The target is a signal transduction histidine kinase dimerisation/phosphoacceptor domain-containing protein from a Gemmatimonadaceae bacterium.

Target sequence: MVDSRNDESAGDCEERIAKFQQLAARLQHDINSPLTALLAEAQMLALDERLPEVHSADVEQIVELARRVAAVVRELDSLRGEVAPA

Starting nanobody, numbered sequentially along its chain: QVQLVESGGGLVQAGGSLRLSCTASGRTFGIIASAWFRQAPGKERDRVSAIILIGGTTWYHDSVKGRFTISRDNAKNTVYLQMNSLKPEDTAVYYCAALVLENGNIEDDTWYWGQGTQVTVSS

Folding the sequences together gives this model.
Amino acid sequence: MVDSRNDESAGDCEERIAKFQQLAARLQHDINSPLTALLAEAQMLALDERLPEVHSADVEQIVELARRVAAVVRELDSLRGEVAPA
Amino acid sequence: QVQLVESGGGLVQAGGSLRLSCTASGRTFGIIASAWFRQAPGKERDRVSAIILIGGTTWYHDSVKGRFTISRDNAKNTVYLQMNSLKPEDTAVYYCAALVLENGNIEDDTWYWGQGTQVTVSS
Repeated sequence: MVDSRNDESAGDCEERIAKFQQLAARLQHDINSPLTALLAEAQMLALDERLPEVHSADVEQIVELARRVAAVVRELDSLRGEVAPA
Repeated sequence: QVQLVESGGGLVQAGGSLRLSCTASGRTFGIIASAWFRQAPGKERDRVSAIILIGGTTWYHDSVKGRFTISRDNAKNTVYLQMNSLKPEDTAVYYCAALVLENGNIEDDTWYWGQGTQVTVSS
């Protein structure tokens, strides 16, 4: 059985695009959930006046890294939005 | 731009209960965490309780564990602090805070604070 007949049909391409878009949405959700919790915990710690000054910069760095990861993950929006122009 | 309004404070006898409410208005869809803080005169501001909306993780200061419960009604954009078995040392101004993602972006987070509500526990 030659598997070439499953390539390149318009229906197969649409199905594969939809699966990639579903994967991108799932990955964003699965990453953004713990990332949001991490950001929230770090920002709560940053507001604790009992936090020693020596650790304040570490907490600020954790917040910045969380934001940078979030920006990278948000690039998946382009996959999700490319087929539904307004 | 989120506005937080606390209510439910007041005077109560030791052993009594109060429920604080904090209702958010404005661009509330981006709220990712809420917390209650308190500050008594001459003391540092303490984090009393917090809830992270994704996953529902809660945190309590040791001095209130078993007596206070934080909860959230997402449909009403309201967070509650149920305070039971109140003690004179719980007397403070209680502040609500919310961590908000502006425009839904994790990289664009901002804290918003309420004006505070007084809780006074008499012996």

All structures and binding outcomes here are computed predictions, not laboratory measurements.

Step 1, A35K+I52H+I106F+W111I, is expected to weaken the complex severely. In the starting binder, A35 rests against the target's M44, and W111 covers its Q43, M44 and L47. The variant has no reliable modelled placement. Putting a charge beside methionine while reshaping three other hydrophobic contacts may be too disruptive. The starting design stays.

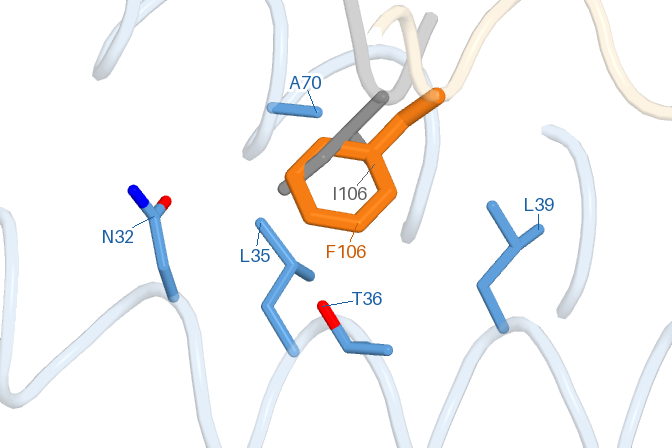
I106F near target N32, L35 and A70, with the old side chain gray, the new one orange and target residues blue. Throughout, dashed lines are the polar contacts of just the one model drawn; the text follows the consensus of the predictions, so the two can differ.

In step 2, I52W+T57D+W111Y, predicted recognition of the target deteriorates, and the mutations are dropped. The binding geometry becomes uncertain, but the old contacts offer clues. Tryptophan may crowd the spot where the binder's I52 meets target A37, A40 and E41, while aspartate at 57 could repel E41.

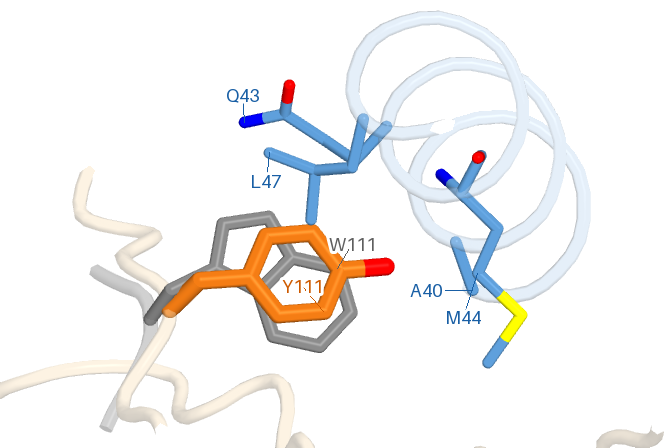
W111Y beside target Q43, M44 and L47.

Step 3 applies T57R+D108N+D109T, which is predicted to benefit binding. The binder's T57 only grazes target E41, whereas the longer, positive R57 forms a salt bridge with it. T109 gives up aspartate's contact with target L39 and salt bridge to R67, but hydrogen bonds to both Q43 and R67. Position 108 has no lasting contact either way. The new charge pair plausibly helps, though no mutation is tested alone. This becomes the best design so far.

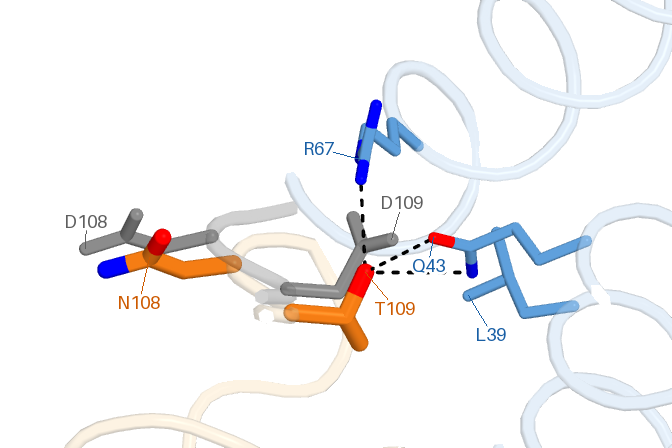
D109T and D108N, with target L39, Q43 and R67.

Think of step 4, I52L+R57Y, as a large downgrade to predicted binding. Tyrosine only brushes target E41, so that salt bridge disappears. Leucine at 52 touches target A37 instead of A40 and E41, suggesting that even the branching of a side chain may matter here. New polar contacts with target E49 and R50 do not make up the difference, and the step 3 design stays.

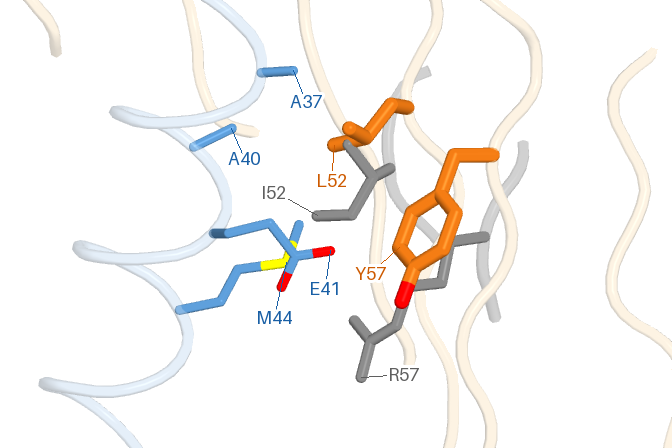
I52L and R57Y around target A37, A40 and E41.

Step 5, I54L+R57Q+T109V, is expected to weaken the complex greatly and is discarded. No dependable structure emerges. Chemically, glutamine lacks the charge to form a salt bridge with target E41, and valine lacks threonine's hydroxyl for bonding to Q43 and R67. Leucine may also alter the fit against target S33, T36 and A37.

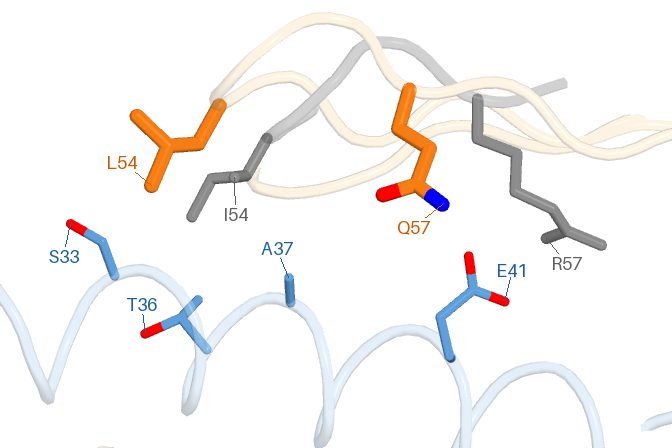
I54L and R57Q along target S33, T36, A37 and E41.

With R57I+L99M+I106K in step 6, predicted recognition deteriorates sharply, so the step 3 design stands. The variant cannot be placed with confidence. Likely costs are losing the positive partner for target E41 and pushing lysine into the largely nonpolar patch at target N32, L35 and A70.

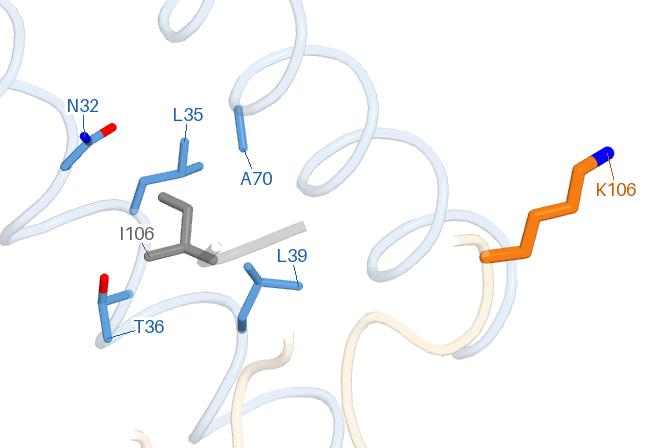
I106K, overlaid on the earlier design's pose, near target N32, L35 and A70.

Step 7, A35L+T109Y, is predicted to be detrimental to binding and is not kept. Tyrosine lies against target L39 and Q43 and retains a hydrogen bond to Q43, but the bond to R67 goes. Leucine at 35, although larger than alanine, only skims target M44 and L47, and the binder's F37 loses its contact with L47. The extra bulk may prevent close seating.

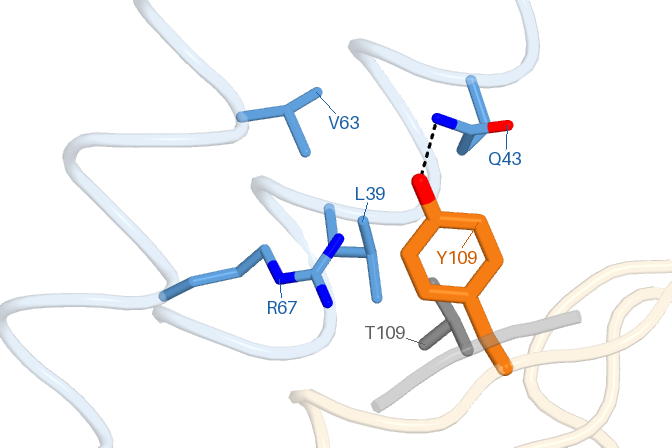
T109Y among target L39, Q43 and R67.

Step 8, I32F+G55N+W59E+I106L, counts as an upgrade to predicted binding. The binder's F32 adds target L39 to the existing contacts with T36 and A40. L106 keeps target N32 and A70 while trading L35 for T36 and L39. N55 just brushes target A37, and E59 has no steady contact where tryptophan grazed D48 and R50. Broader packing against the helix may explain the gain. All four mutations enter the best design so far.

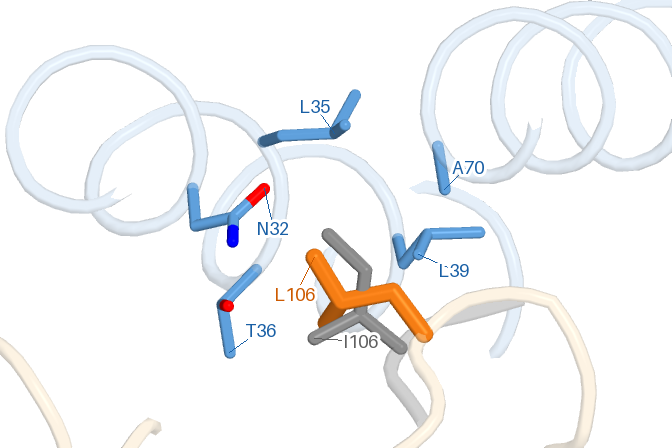
I106L with target N32, L35, T36, L39 and A70.

Step 9, A33Y+I51Y+N105E+W111L, is expected to leave the complex much weaker and is set aside. Without a trustworthy arrangement, the causes are inferred. Two tyrosines arrive near target M44, where room may be limited, and leucine offers less surface than tryptophan to target Q43, M44 and L47. The binder's N105, which hydrogen bonds to target R74, is also replaced.

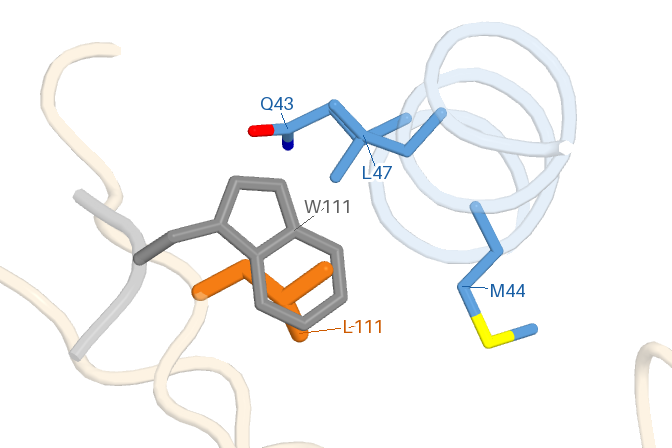
W111L next to target Q43, M44 and L47.

Make A33Y+L99F+L106N, as step 10 does, and predicted recognition falls steeply. The binder's position is again unresolved. Aromatic rings at 33 and 99 could crowd target A40, while polar asparagine seems a poor substitute for leucine against target L39 and A70. The step 8 design remains.

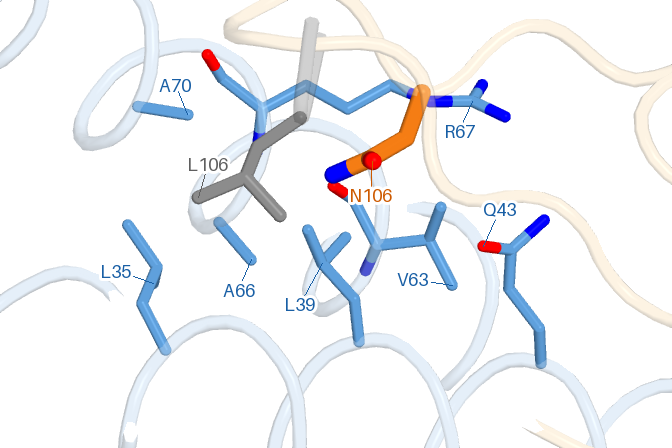
L106N, superimposed on the earlier design's pose, with target L35, L39 and A70.

Applied in step 11, F32E+A35R is predicted to be highly detrimental to binding and is dropped. The binder's F32 covers target T36, L39 and A40, and its A35 sits against M44. There is no reliable new structure, but burying charges on this mostly nonpolar surface would probably be costly, since they must shed water to get there.

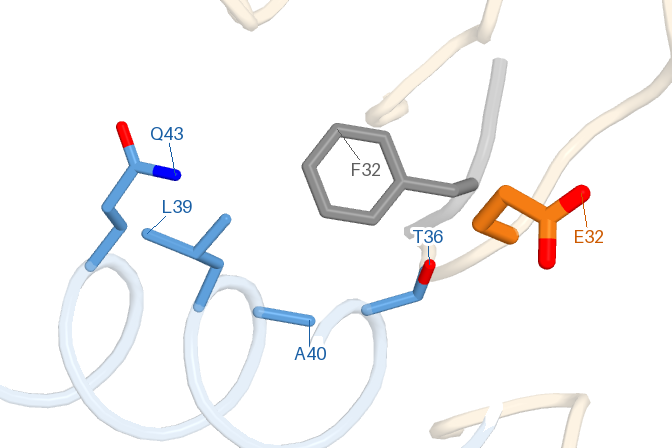
F32E facing target T36, L39 and A40.

Think of step 12, F32I+N105Q, as an upgrade to modelled binding. Position 32 returns to isoleucine, keeping target T36 and A40 but releasing L39. Glutamine at 105 rests against target R74, where asparagine made a hydrogen bond. The binder's R57 loses some packing with target E41 but keeps the salt bridge. These contacts do not readily explain the gain. This is now the best design so far.

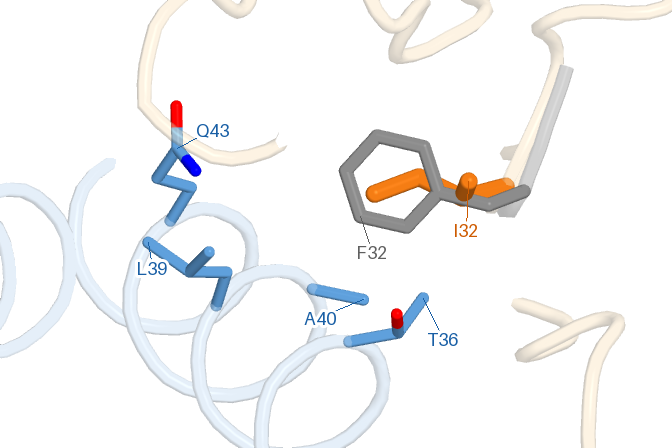
F32I beside target T36, L39 and A40.

Step 13, R57S+E59W+T109L, is expected to weaken the complex substantially and is not adopted. It removes two salt bridges present in the step 12 design, from binder R57 to target E41 and from binder E59 to target R50. Leucine at 109 touches target L39 but forfeits the hydrogen bonds to Q43 and R67. That hydrophobic contact apparently cannot replace the lost polar pairings.

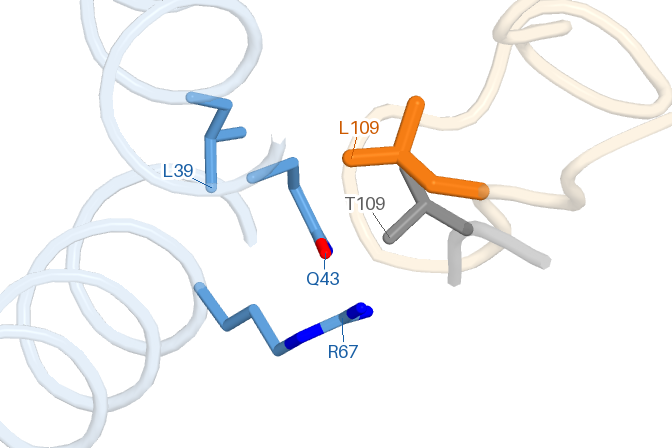
T109L near target L39, Q43 and R67.

With I32Q+R57N+L99Y in step 14, predicted recognition deteriorates badly. The binder's Q32 keeps target T36 but loses A40, and N57 no longer holds E41. Y99 gains target L39 and a hydrogen bond to Q43, yet the binder's A35 comes away from target M44. A residue can gain contacts while the design as a whole suffers. The step 12 design stays.

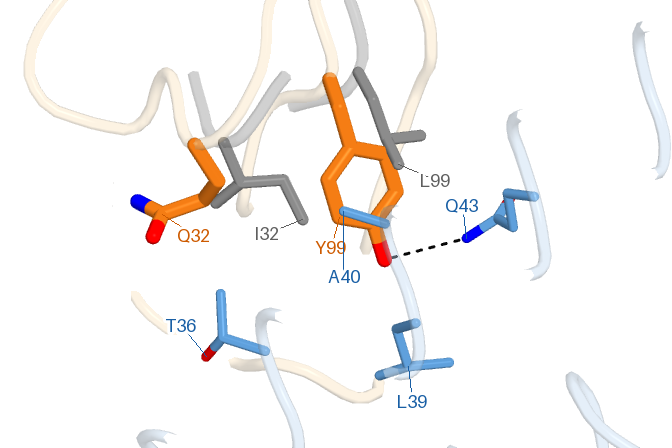
L99Y and I32Q with target T36, L39, A40 and Q43.

Step 15, Q105Y+E107D+T110V, is predicted to be roughly neutral for binding. Tyrosine lies against target R74 as glutamine did, the shorter aspartate preserves the salt bridge to R74, and position 110 makes no steady contact in either form. With those roles preserved, this region seems tolerant of change. The mutations are not carried forward.

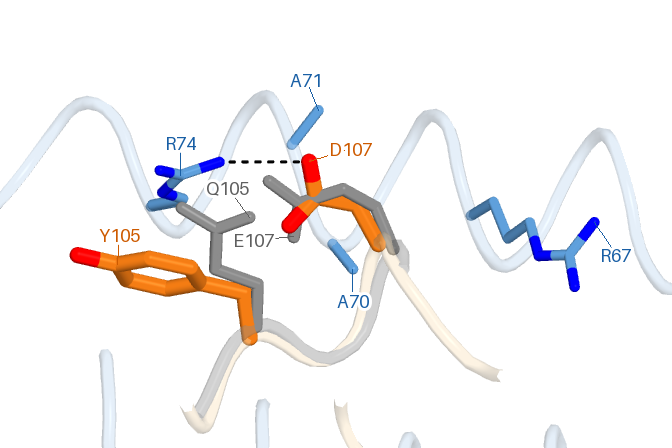
E107D and Q105Y alongside target R67, A70, A71 and R74.

Step 16, I52V+L99R+L106I+T109F, amounts to a major downgrade to predicted binding and is discarded. No convincing placement emerges. Arginine would put a long, charged side chain where leucine meets target A40 and Q43, and phenylalanine cannot reproduce threonine's hydrogen bonds to target Q43 and R67. Isoleucine at 106 is a less likely culprit, since earlier designs accommodate it.

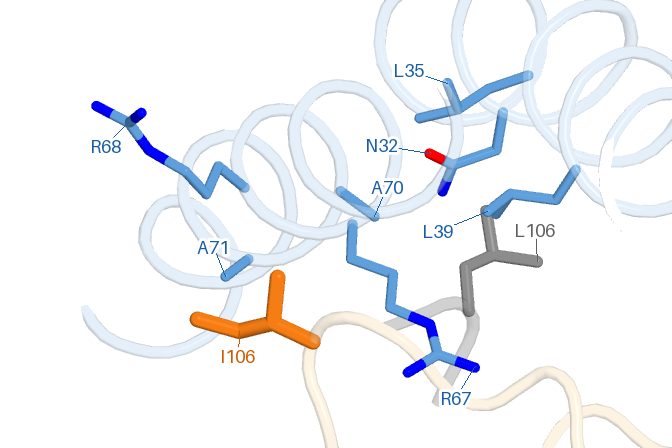
L106I, laid over the earlier design's pose, near target N32, L35, L39 and A70.

The overall best is the step 12 design, with a confidently modelled interface and far better predicted binding than the start. It carries G55N+T57R+W59E+N105Q+I106L+D108N+D109T.

Final sequence: QVQLVESGGGLVQAGGSLRLSCTASGRTFGIIASAWFRQAPGKERDRVSAIILINGRTEYHDSVKGRFTISRDNAKNTVYLQMNSLKPEDTAVYYCAALVLENGQLENTTWYWGQGTQVTVSS

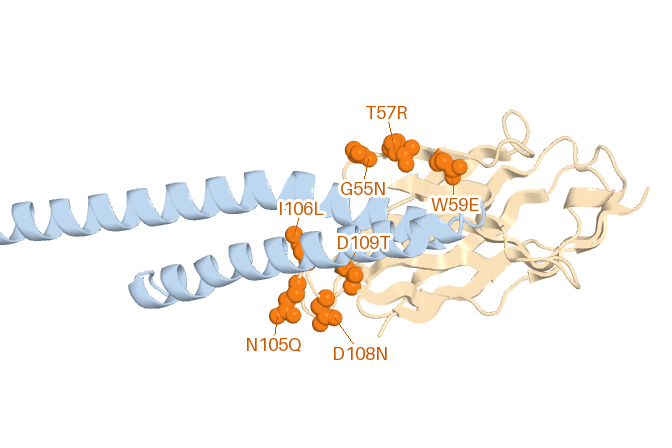
The whole final complex, with the target pale blue, the binder pale orange and side chains that differ from the start as orange spheres.

The predictions favor a binder that lays closely fitting hydrophobic side chains along the target's helical surface. Binder I32, I52, I54 and L99 cover the stretch from target S33 to Q43, and L106 spans target N32, L35, T36 and A70. Around target M44 and L47, the preferred combination is small alanines at binder positions 35 and 50 with aromatic F37, W111 and W113.

Around that core, they favor matched polar partners: arginine at 57 for target E41, an acidic residue at 107 for target R74, and threonine at 109 to hydrogen bond with target Q43 and R67. Glutamate at 59 can pair with target R50, while position 105 appears more forgiving.

Designs fare worse in the predictions when they put charges at binder positions 32, 35, 99 or 106, add bulk at 33 or 35, replace I52, R57 or W111, or place a hydrophobic or aromatic side chain at 109. Because every step changes several residues, these are patterns across combinations, and the share of any single mutation remains uncertain.